# Tuning an antibody Fv against a Paenibacillus carrier domain

The target is a carrier domain-containing protein from Paenibacillus, possibly just one domain of it. The binding site combines a hydrophobic helical face, an adjoining acidic loop and the C-terminal tail.

Target sequence: MSGEVKVADFNARFNEILQKNIELLTIDESVLQSDLETVGLNSISFVKLIVALENEFDVEFENEILIIDHFATLGHFKDGVQKLVEGQDH

Starting Fv: VH: QVQLQQSGPRLVRPSQTLSLTCAISGDSISKILVRWSWIRQSPSRGLEWLGRTYFALEWKNEYAVSVKSRITVNPDTSRNQFTLQLNSVTPEDTALYYCARLGSSLDDTSRFYWGQGTLVTVSS VL: QSALTQPASVSGSPGQSITISCTGTSSAVERLKGVTWYQQHPDKAPKVLLYYVSERPSGVSSRFSGSKSGNTASLTISGLQAEDQADYHCSSRLSNKSRVFGGGTKLTVL

The two are predicted to dock like this:
């Protein structure tokens, strides 16, 4: 119940930050299956995205699963962020 | 392989500034989102996180509330090192001081490294 | 007084499992964030055993595991060995991005 509300809240907050940082109109399955560079992230915009996510969710990306080479797709990156956010709220 | 080498005086008089340097080899201080930290340890207070510096679009600093008015942590990109300055020291600042890399960058899997420690005594 | 409370000491025999607790004692650490566990042998720098409650860095034995329930995090050491005799510290991140440490726990292996 509380976890379900946080999942929906996480998705909306993550997508809003992502859209601001890569100028996408929508986040669909095709976007989630793309690698980070294909969706328009470069070194500057990726750092901006990381900082924005850290501030929004009050997390720090010290987890090796968030190293860019660990994530084949944007969807996998999103899942890694969600796991950290949910782990802190237990 | 990453190594952190500390240097600085081991005896500081009360009211002076404690100044320590941490030289980095095998890594770059400018590596994005890598947090370069100072921690101290004393028998009476245990481990205390003092502060950190890191690069994320700009250089950022965070400091422990207990020392925020007296501390500065500065990166030196040309020498690949970072420093601790703690002003107006008292004997309560006597401790074993460590520099550390306490986080990973998104670009590699290396994450946790510590300097060798510097015992600093604050005494007349 | 420490914002994170740990038992001052724990003991166990080789082969046993032991657990060390780390409990938030103020509103600033009411929700433990980014819990990190450190092992420290005499005259050595601390070594990270676990971060983010339960994540194990490369090279750390699977005998070390972590969990969290409410405002209490736990480090469990299974199959206790003589070299596990050390001080153990926990830390948690605060909302102002600083960290606090517990007072430390001395583990004695009998």
């Amino acid at each position: 119940m509380s976890g379900e509300v946080k999942v929906a809240d996480f998705n909306a907050r993550f997508n809003e930050i992502l859209q601001k940082n890569i100028e996408l109109l929508t986040i669909d399955e095709s976007v989630l299956q793309s690698d980070l560079e294909t969706v328009g992230l470069n070194s500057i915009s990726f750092v901006k995205l990381i900082v924005a996510l850290e501030n929004e969710f009050d997390v720090e990306f010290e987890n090796e699963i968030l190293i860019i080479d660990h994530f084949a797709t944007l969807g996998h990156f999103k899942d890694g962020v969600q796991k950290l956010v949910e782990g802190q709220d237990h | 392989q990453v190594q952190l080498q500390q240097s600085g005086p081991r005896l500081v008089r009360p009211s002076q500034t404690l100044s320590l340097t941490c030289a980095i080899s095998g890594d770059s201080i400018s590596k994005i989102l890598v947090r370069w930290s100072w921690i101290r340890q004393s028998p009476s207070r245990g481990l205390e996180w003092l502060g950190r510096t890191y690069f994320a679009l700009e250089w950022k600093n965070e400091y422990a509330v207990s020392v925020k008015s007296r501390i500065t942590v500065n990166p030196d990109t040309s020498r690949n090192q970072f420093t601790l300055q703690l002003n107006s020291v008292t004997p309560e600042d006597t401790a074993l001081y460590y520099c550390a890399r306490l986080g990973s960058s998104l670009d590699d899997t290396s994450r946790f490294y510590w300097g060798q420690g510097t015992l600093v005594t604050v005494s007349s | 007084q420490s914002a994170l409370t740990q038992p001052a000491s724990v003991s166990g025999s080789p082969g046993q499992s032991i657990t060390i607790s780390c409990t938030g004692t103020s509103s600033a650490v009411e929700r433990l964030k980014g819990v990190t566990w450190y092992q420290q042998h005499p005259d050595k720098a601390p070594k990270v055993l676990l971060y983010y409650v339960s994540e194990r860095p490369s090279g750390v034995s699977s005998r070390f595991s972590g969990s969290k329930s409410g405002n209490t995090a736990s480090l469990t050491i299974s199959g206790l060995q003589a070299e596990d005799q050390a001080d153990y510290h926990c830390s948690s991140r605060l909302s102002n991005k600083s960290r606090v440490f517990g007072g430390g726990t001395k583990l004695t292996v009998l």

All structures and outcomes here come from computation, and no affinity is measured. Numbering is sequential along each chain. Binder residues are marked heavy or light, and all others belong to the target.

## The helical face and the heavy-chain loops

What happens with heavy L33->F/S110->P?

The pair is computed to be favorable and becomes the current lead. In CDR-H1, heavy L33 rests against I50 alone, whereas phenylalanine also reaches V47, V51 and L66. In CDR-H3, heavy S110 has no lasting contact, while proline lies against E62 and N63. Light S95 also gains a hydrogen bond to D58. The broad ring plausibly covers the hydrophobic patch better, though either swap could carry the gain.

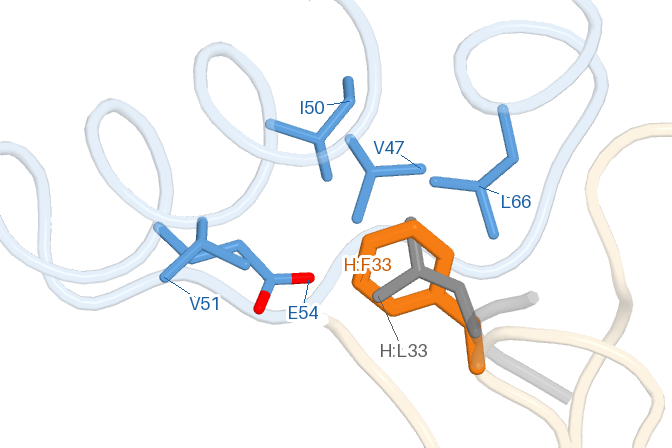
Heavy L33->F beside target V47, I50, V51, E54 and L66, with the old side chain gray, the new one orange and target residues blue. In every panel, a dashed line is a polar contact in that particular model; the description keeps to bonds found in a majority of the models.

How does heavy S104->L fare with light E30->G?

This mutant underperforms in silico. Heavy 104, in CDR-H3, only grazes the target before and after, and light 30, in CDR-L1, has no steady contact. The pose shifts, however: light Y52 loses its hydrogen bonds to the E60 and E62 backbone, and heavy E62 nears the like-charged target E60. These changes may outweigh a new salt bridge from heavy R101 to E64.

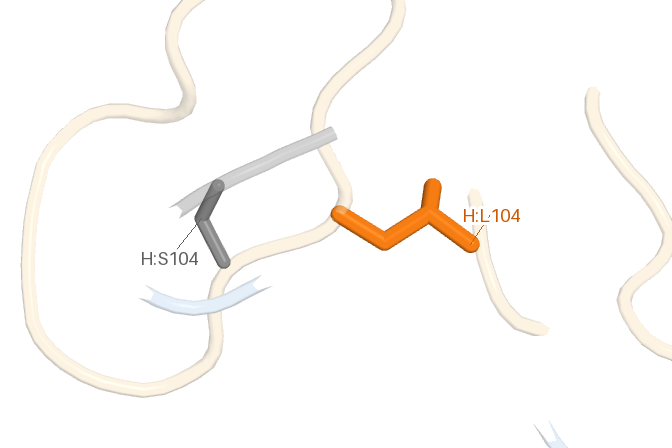
Heavy S104->L, with the old binder laid onto the new pose.

What about heavy A56->Y/S104->H?

The swaps are predicted to be severely damaging. In the current lead, heavy A56 in CDR-H2 skirts V47 and V51, and heavy S104 skirts E62, N63 and L66. Larger rings may not fit there, but the mutant yields no reliable pose to confirm this.

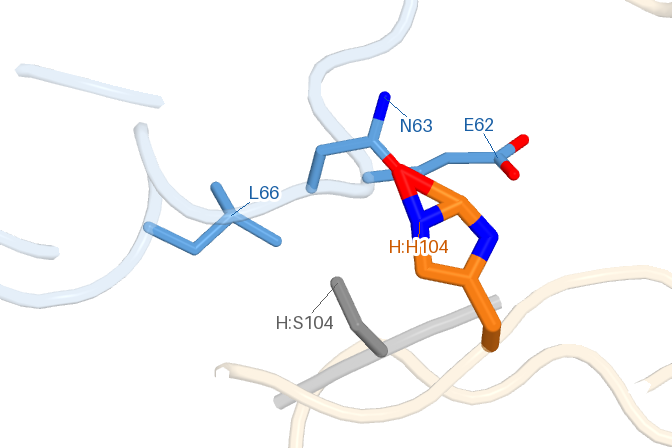
Heavy S104->H near target E62, N63 and L66.

## The acidic loop and the tail

What follows from heavy R52->L with light Y52->H?

The combination is computed to be unfavorable. Leucine in CDR-H2 gives up the arginine's salt bridge to E60. In CDR-L2, light Y52 hydrogen-bonds to the loop backbone and nestles against E60, F61, E62 and L84, whereas histidine merely brushes L84, G87 and Q88. In the shifted pose, light R93 and light R99 pair with E60, apparently without making up the loss.

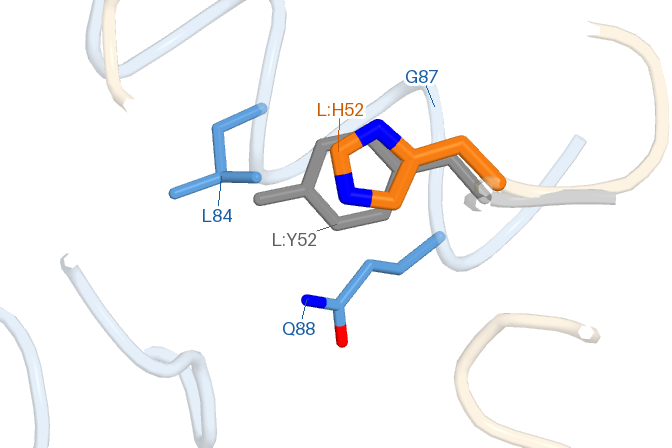
Light Y52->H near target L84, G87 and Q88, with the old binder laid onto the new pose.

How does light Y52->K/S95->K compare?

In silico, it underperforms the current lead. Lysine at light 52 reproduces neither the tyrosine's packing nor its hydrogen bonds, and lysine at light 95, in CDR-L3, drops the bond to D58. Positive charge alone seems insufficient, even beside an acidic loop.

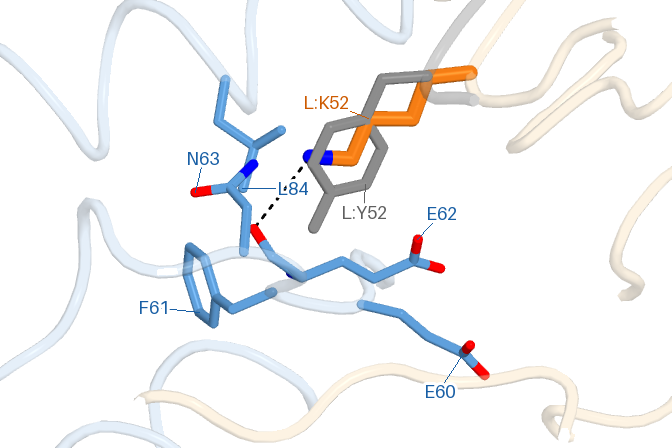
Light Y52->K near target E60, F61, E62, N63 and L84.

And light R31->Y/S95->K?

These swaps are predicted to be tolerated, with essentially no change, and are not kept. Light 31, in CDR-L1, loses a faint contact with D89, and light 95 again loses its bond to D58. That bond looks dispensable, which points to the missing tyrosine as the previous mutant's main problem.

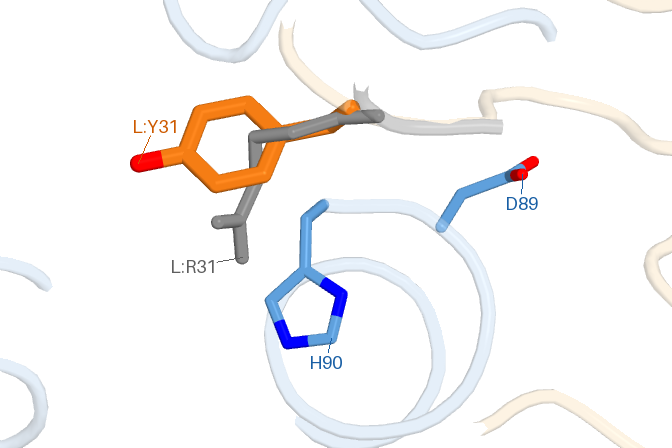
Light R31->Y near target D89 and H90.

## CDR-H3 and the first loop of each chain

What does heavy P110->N do alongside light G34->A?

The result is computed to be neutral, so the current lead stays. Asparagine loses the proline's contacts with E62 and N63, and light Y52 loses a hydrogen bond, but heavy R111 now engages N63, perhaps compensating. Light 34 only skims Q88 either way.

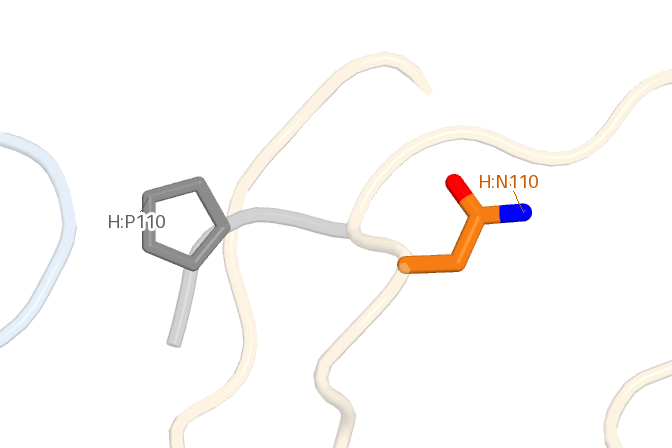
Heavy P110->N, with the old binder laid onto the new pose.

Where does heavy F33->L/D107->S leave the design?

It underperforms in silico. Returning to leucine shrinks the contact with V47, I50, V51 and L66 to I50 alone. Heavy D107, in CDR-H3, has no steady partner here, and serine scarcely reaches I67, so reduced hydrophobic coverage is the likelier cause.

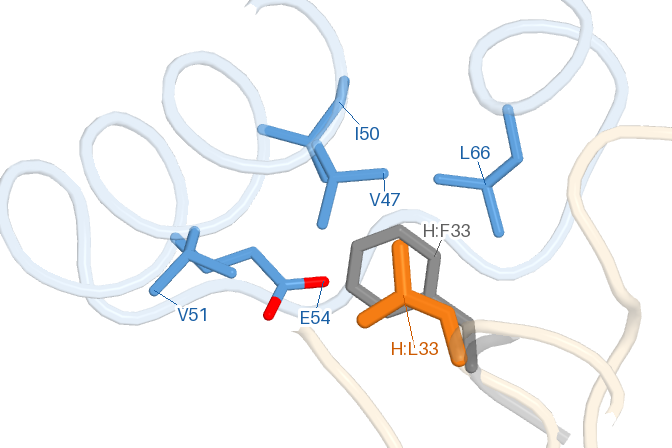
Heavy F33->L beside target V47, I50, V51, E54 and L66.

What is the effect of heavy S105->G with light K33->R?

This mutant is predicted to be strongly advantageous and becomes the current lead. Arginine in CDR-L1 keeps the lysine's salt bridge to D58 and adds packing against it. Heavy 105 hardly meets the target in either form, but its neighbors gain hydrogen bonds: heavy S104 to E62, and heavy D107 to the backbone of L66 and I68. Glycine's flexibility may let CDR-H3 settle closer, although neither swap is tested alone.

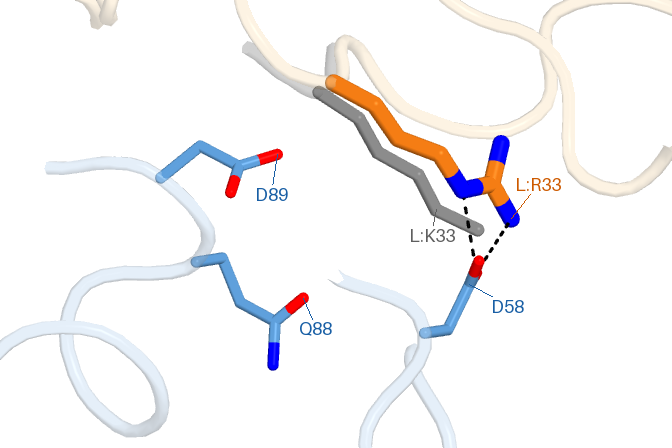
Light K33->R near target D58, Q88 and D89.

## The arginines around the acidic patch

How does the Fv respond to heavy R111->F with light R93->S?

The pair is computed to be highly unfavorable, and no dependable pose emerges. Heavy R111 has no lasting contact in the current lead. Light R93, in CDR-L3, holds D58 by a salt bridge and a hydrogen bond to its backbone while lying along V59 and E60. Serine is short and uncharged, making that swap the stronger suspect.

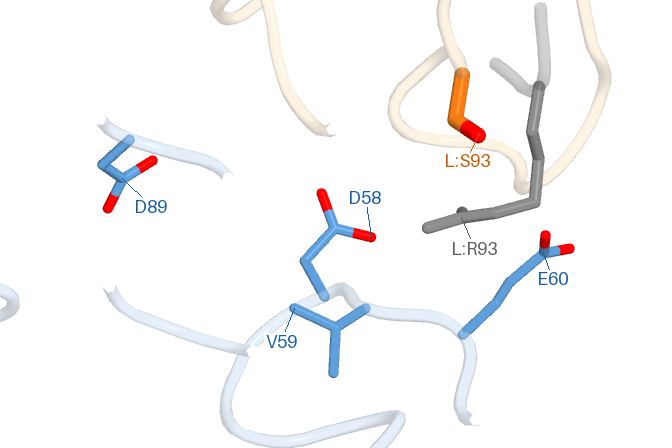
Light R93->S near target D58, V59, E60 and D89.

What comes of heavy R35->G with light R33->W?

It underperforms by a wide margin in silico, with no trustworthy pose. The replaced arginines form salt bridges to E54 and D58, respectively. Neither glycine nor tryptophan can balance a carboxylate's charge, so the mutant probably loses anchors on both chains.

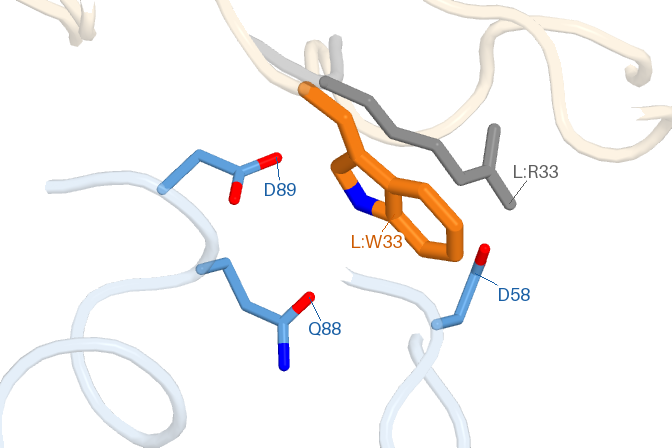
Light R33->W near target D58, Q88 and D89, with the mutant laid onto the earlier pose.

And heavy R52->Y with light Y51->N?

Together they are predicted to be damaging. Tyrosine at heavy 52 still meets E60, but a hydrogen bond and packing replace the salt bridge. The framework residue light Y51 bonds to and rests on N63, which the shorter asparagine hardly reaches. Heavy S104 also loses its bonds to E62. Either swap could be responsible.

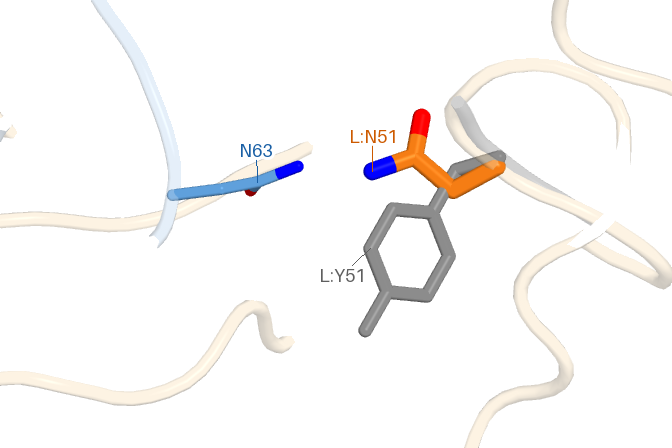
Light Y51->N near target N63, with the old binder laid onto the new pose.

## CDR-H3 and the second loop of each chain

What does heavy S104->H/D108->Y bring?

The mutant is computed to be very unfavorable. Histidine still hydrogen-bonds to the loop at E62 and N63, and tyrosine settles against N63 and I67, where aspartate only grazes I67. Yet heavy D107 loses its bonds to L66 and I68, and heavy L106 leaves V47. The added bulk may unseat CDR-H3 despite the new local contacts.

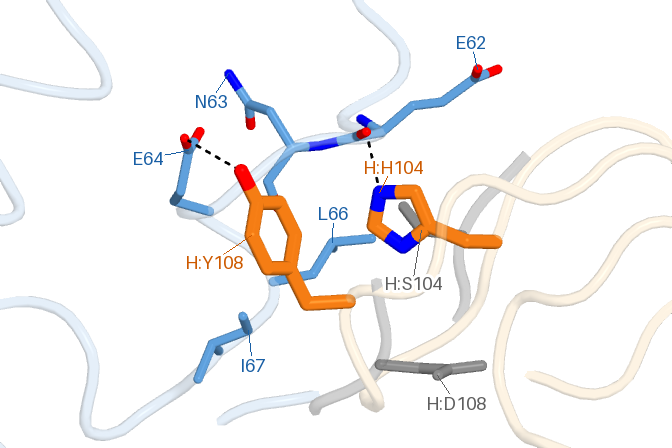
Heavy S104->H/D108->Y among target E62, N63, E64, L66 and I67.

How about heavy D107->S with light E55->N?

This pair greatly underperforms in silico. Heavy D107 grips L66 and I68 in the current lead, whereas serine only brushes E64. Light 55, in CDR-L2, gives up a marginal contact with N63, and light Y52 loses part of its hold on the loop. Even the backbone-to-backbone bond with L66 disappears, suggesting that aspartate helps position CDR-H3.

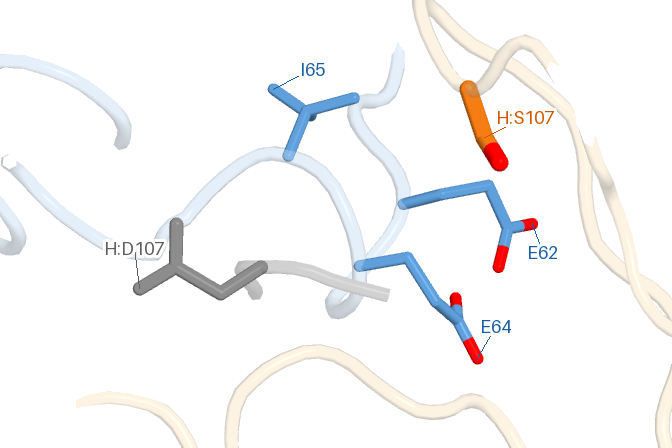
Heavy D107->S near target E62, E64 and I65, with the old binder laid onto the new pose.

What results from heavy L57->F with light Y52->K?

The swaps are predicted to be highly damaging. Heavy L57, in CDR-H2, fits against V47, K48 and V51, while phenylalanine meets I44 instead. Lysine again forfeits the tyrosine's packing and hydrogen bonds. Loosening the helix and loop contacts together may explain the size of the drop.

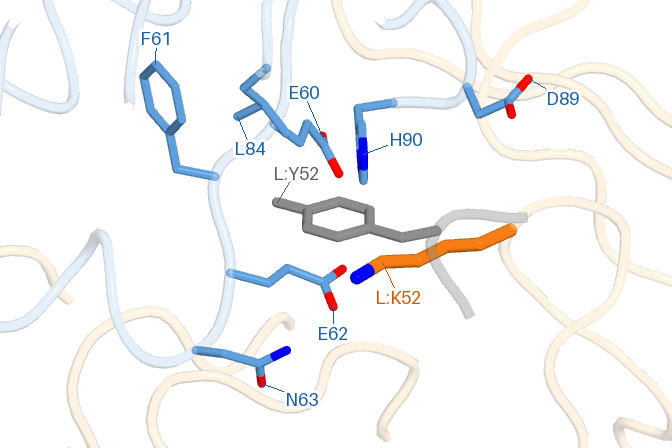
Light Y52->K near target E60, F61, E62, N63, L84, D89 and H90.

## The whole interface

The best design carries heavy L33->F/S105->G/S110->P and light K33->R. It far outperforms the starting Fv in silico, with a confidently predicted interface.

Final Fv: VH: QVQLQQSGPRLVRPSQTLSLTCAISGDSISKIFVRWSWIRQSPSRGLEWLGRTYFALEWKNEYAVSVKSRITVNPDTSRNQFTLQLNSVTPEDTALYYCARLGSGLDDTPRFYWGQGTLVTVSS VL: QSALTQPASVSGSPGQSITISCTGTSSAVERLRGVTWYQQHPDKAPKVLLYYVSERPSGVSSRFSGSKSGNTASLTISGLQAEDQADYHCSSRLSNKSRVFGGGTKLTVL

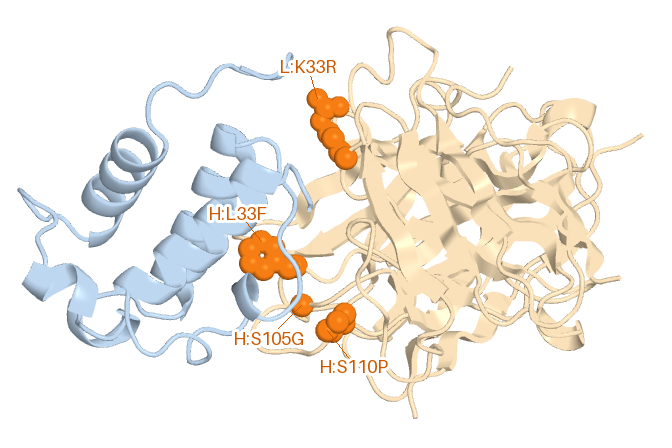
The final complex, with the target pale blue, the binder pale orange and side chains that differ from the start as orange spheres.

Because the swaps come in pairs, single-position preferences are inferences. On the helical face, the predictions favor hydrophobic coverage by phenylalanine at heavy 33 and leucine at heavy 57. Around E54, D58 and E60, they favor arginines at heavy 35, heavy 52, light 33 and light 93. Tyrosines at light 51 and light 52 supply both packing and hydrogen bonds along E60 to N63. In CDR-H3, they favor small residues, serine at heavy 104 and glycine at heavy 105, with heavy D107 meeting the target backbone.

The predictions disfavor bulk at heavy 104, neutral replacements for those arginines, and lysine or histidine at light 52.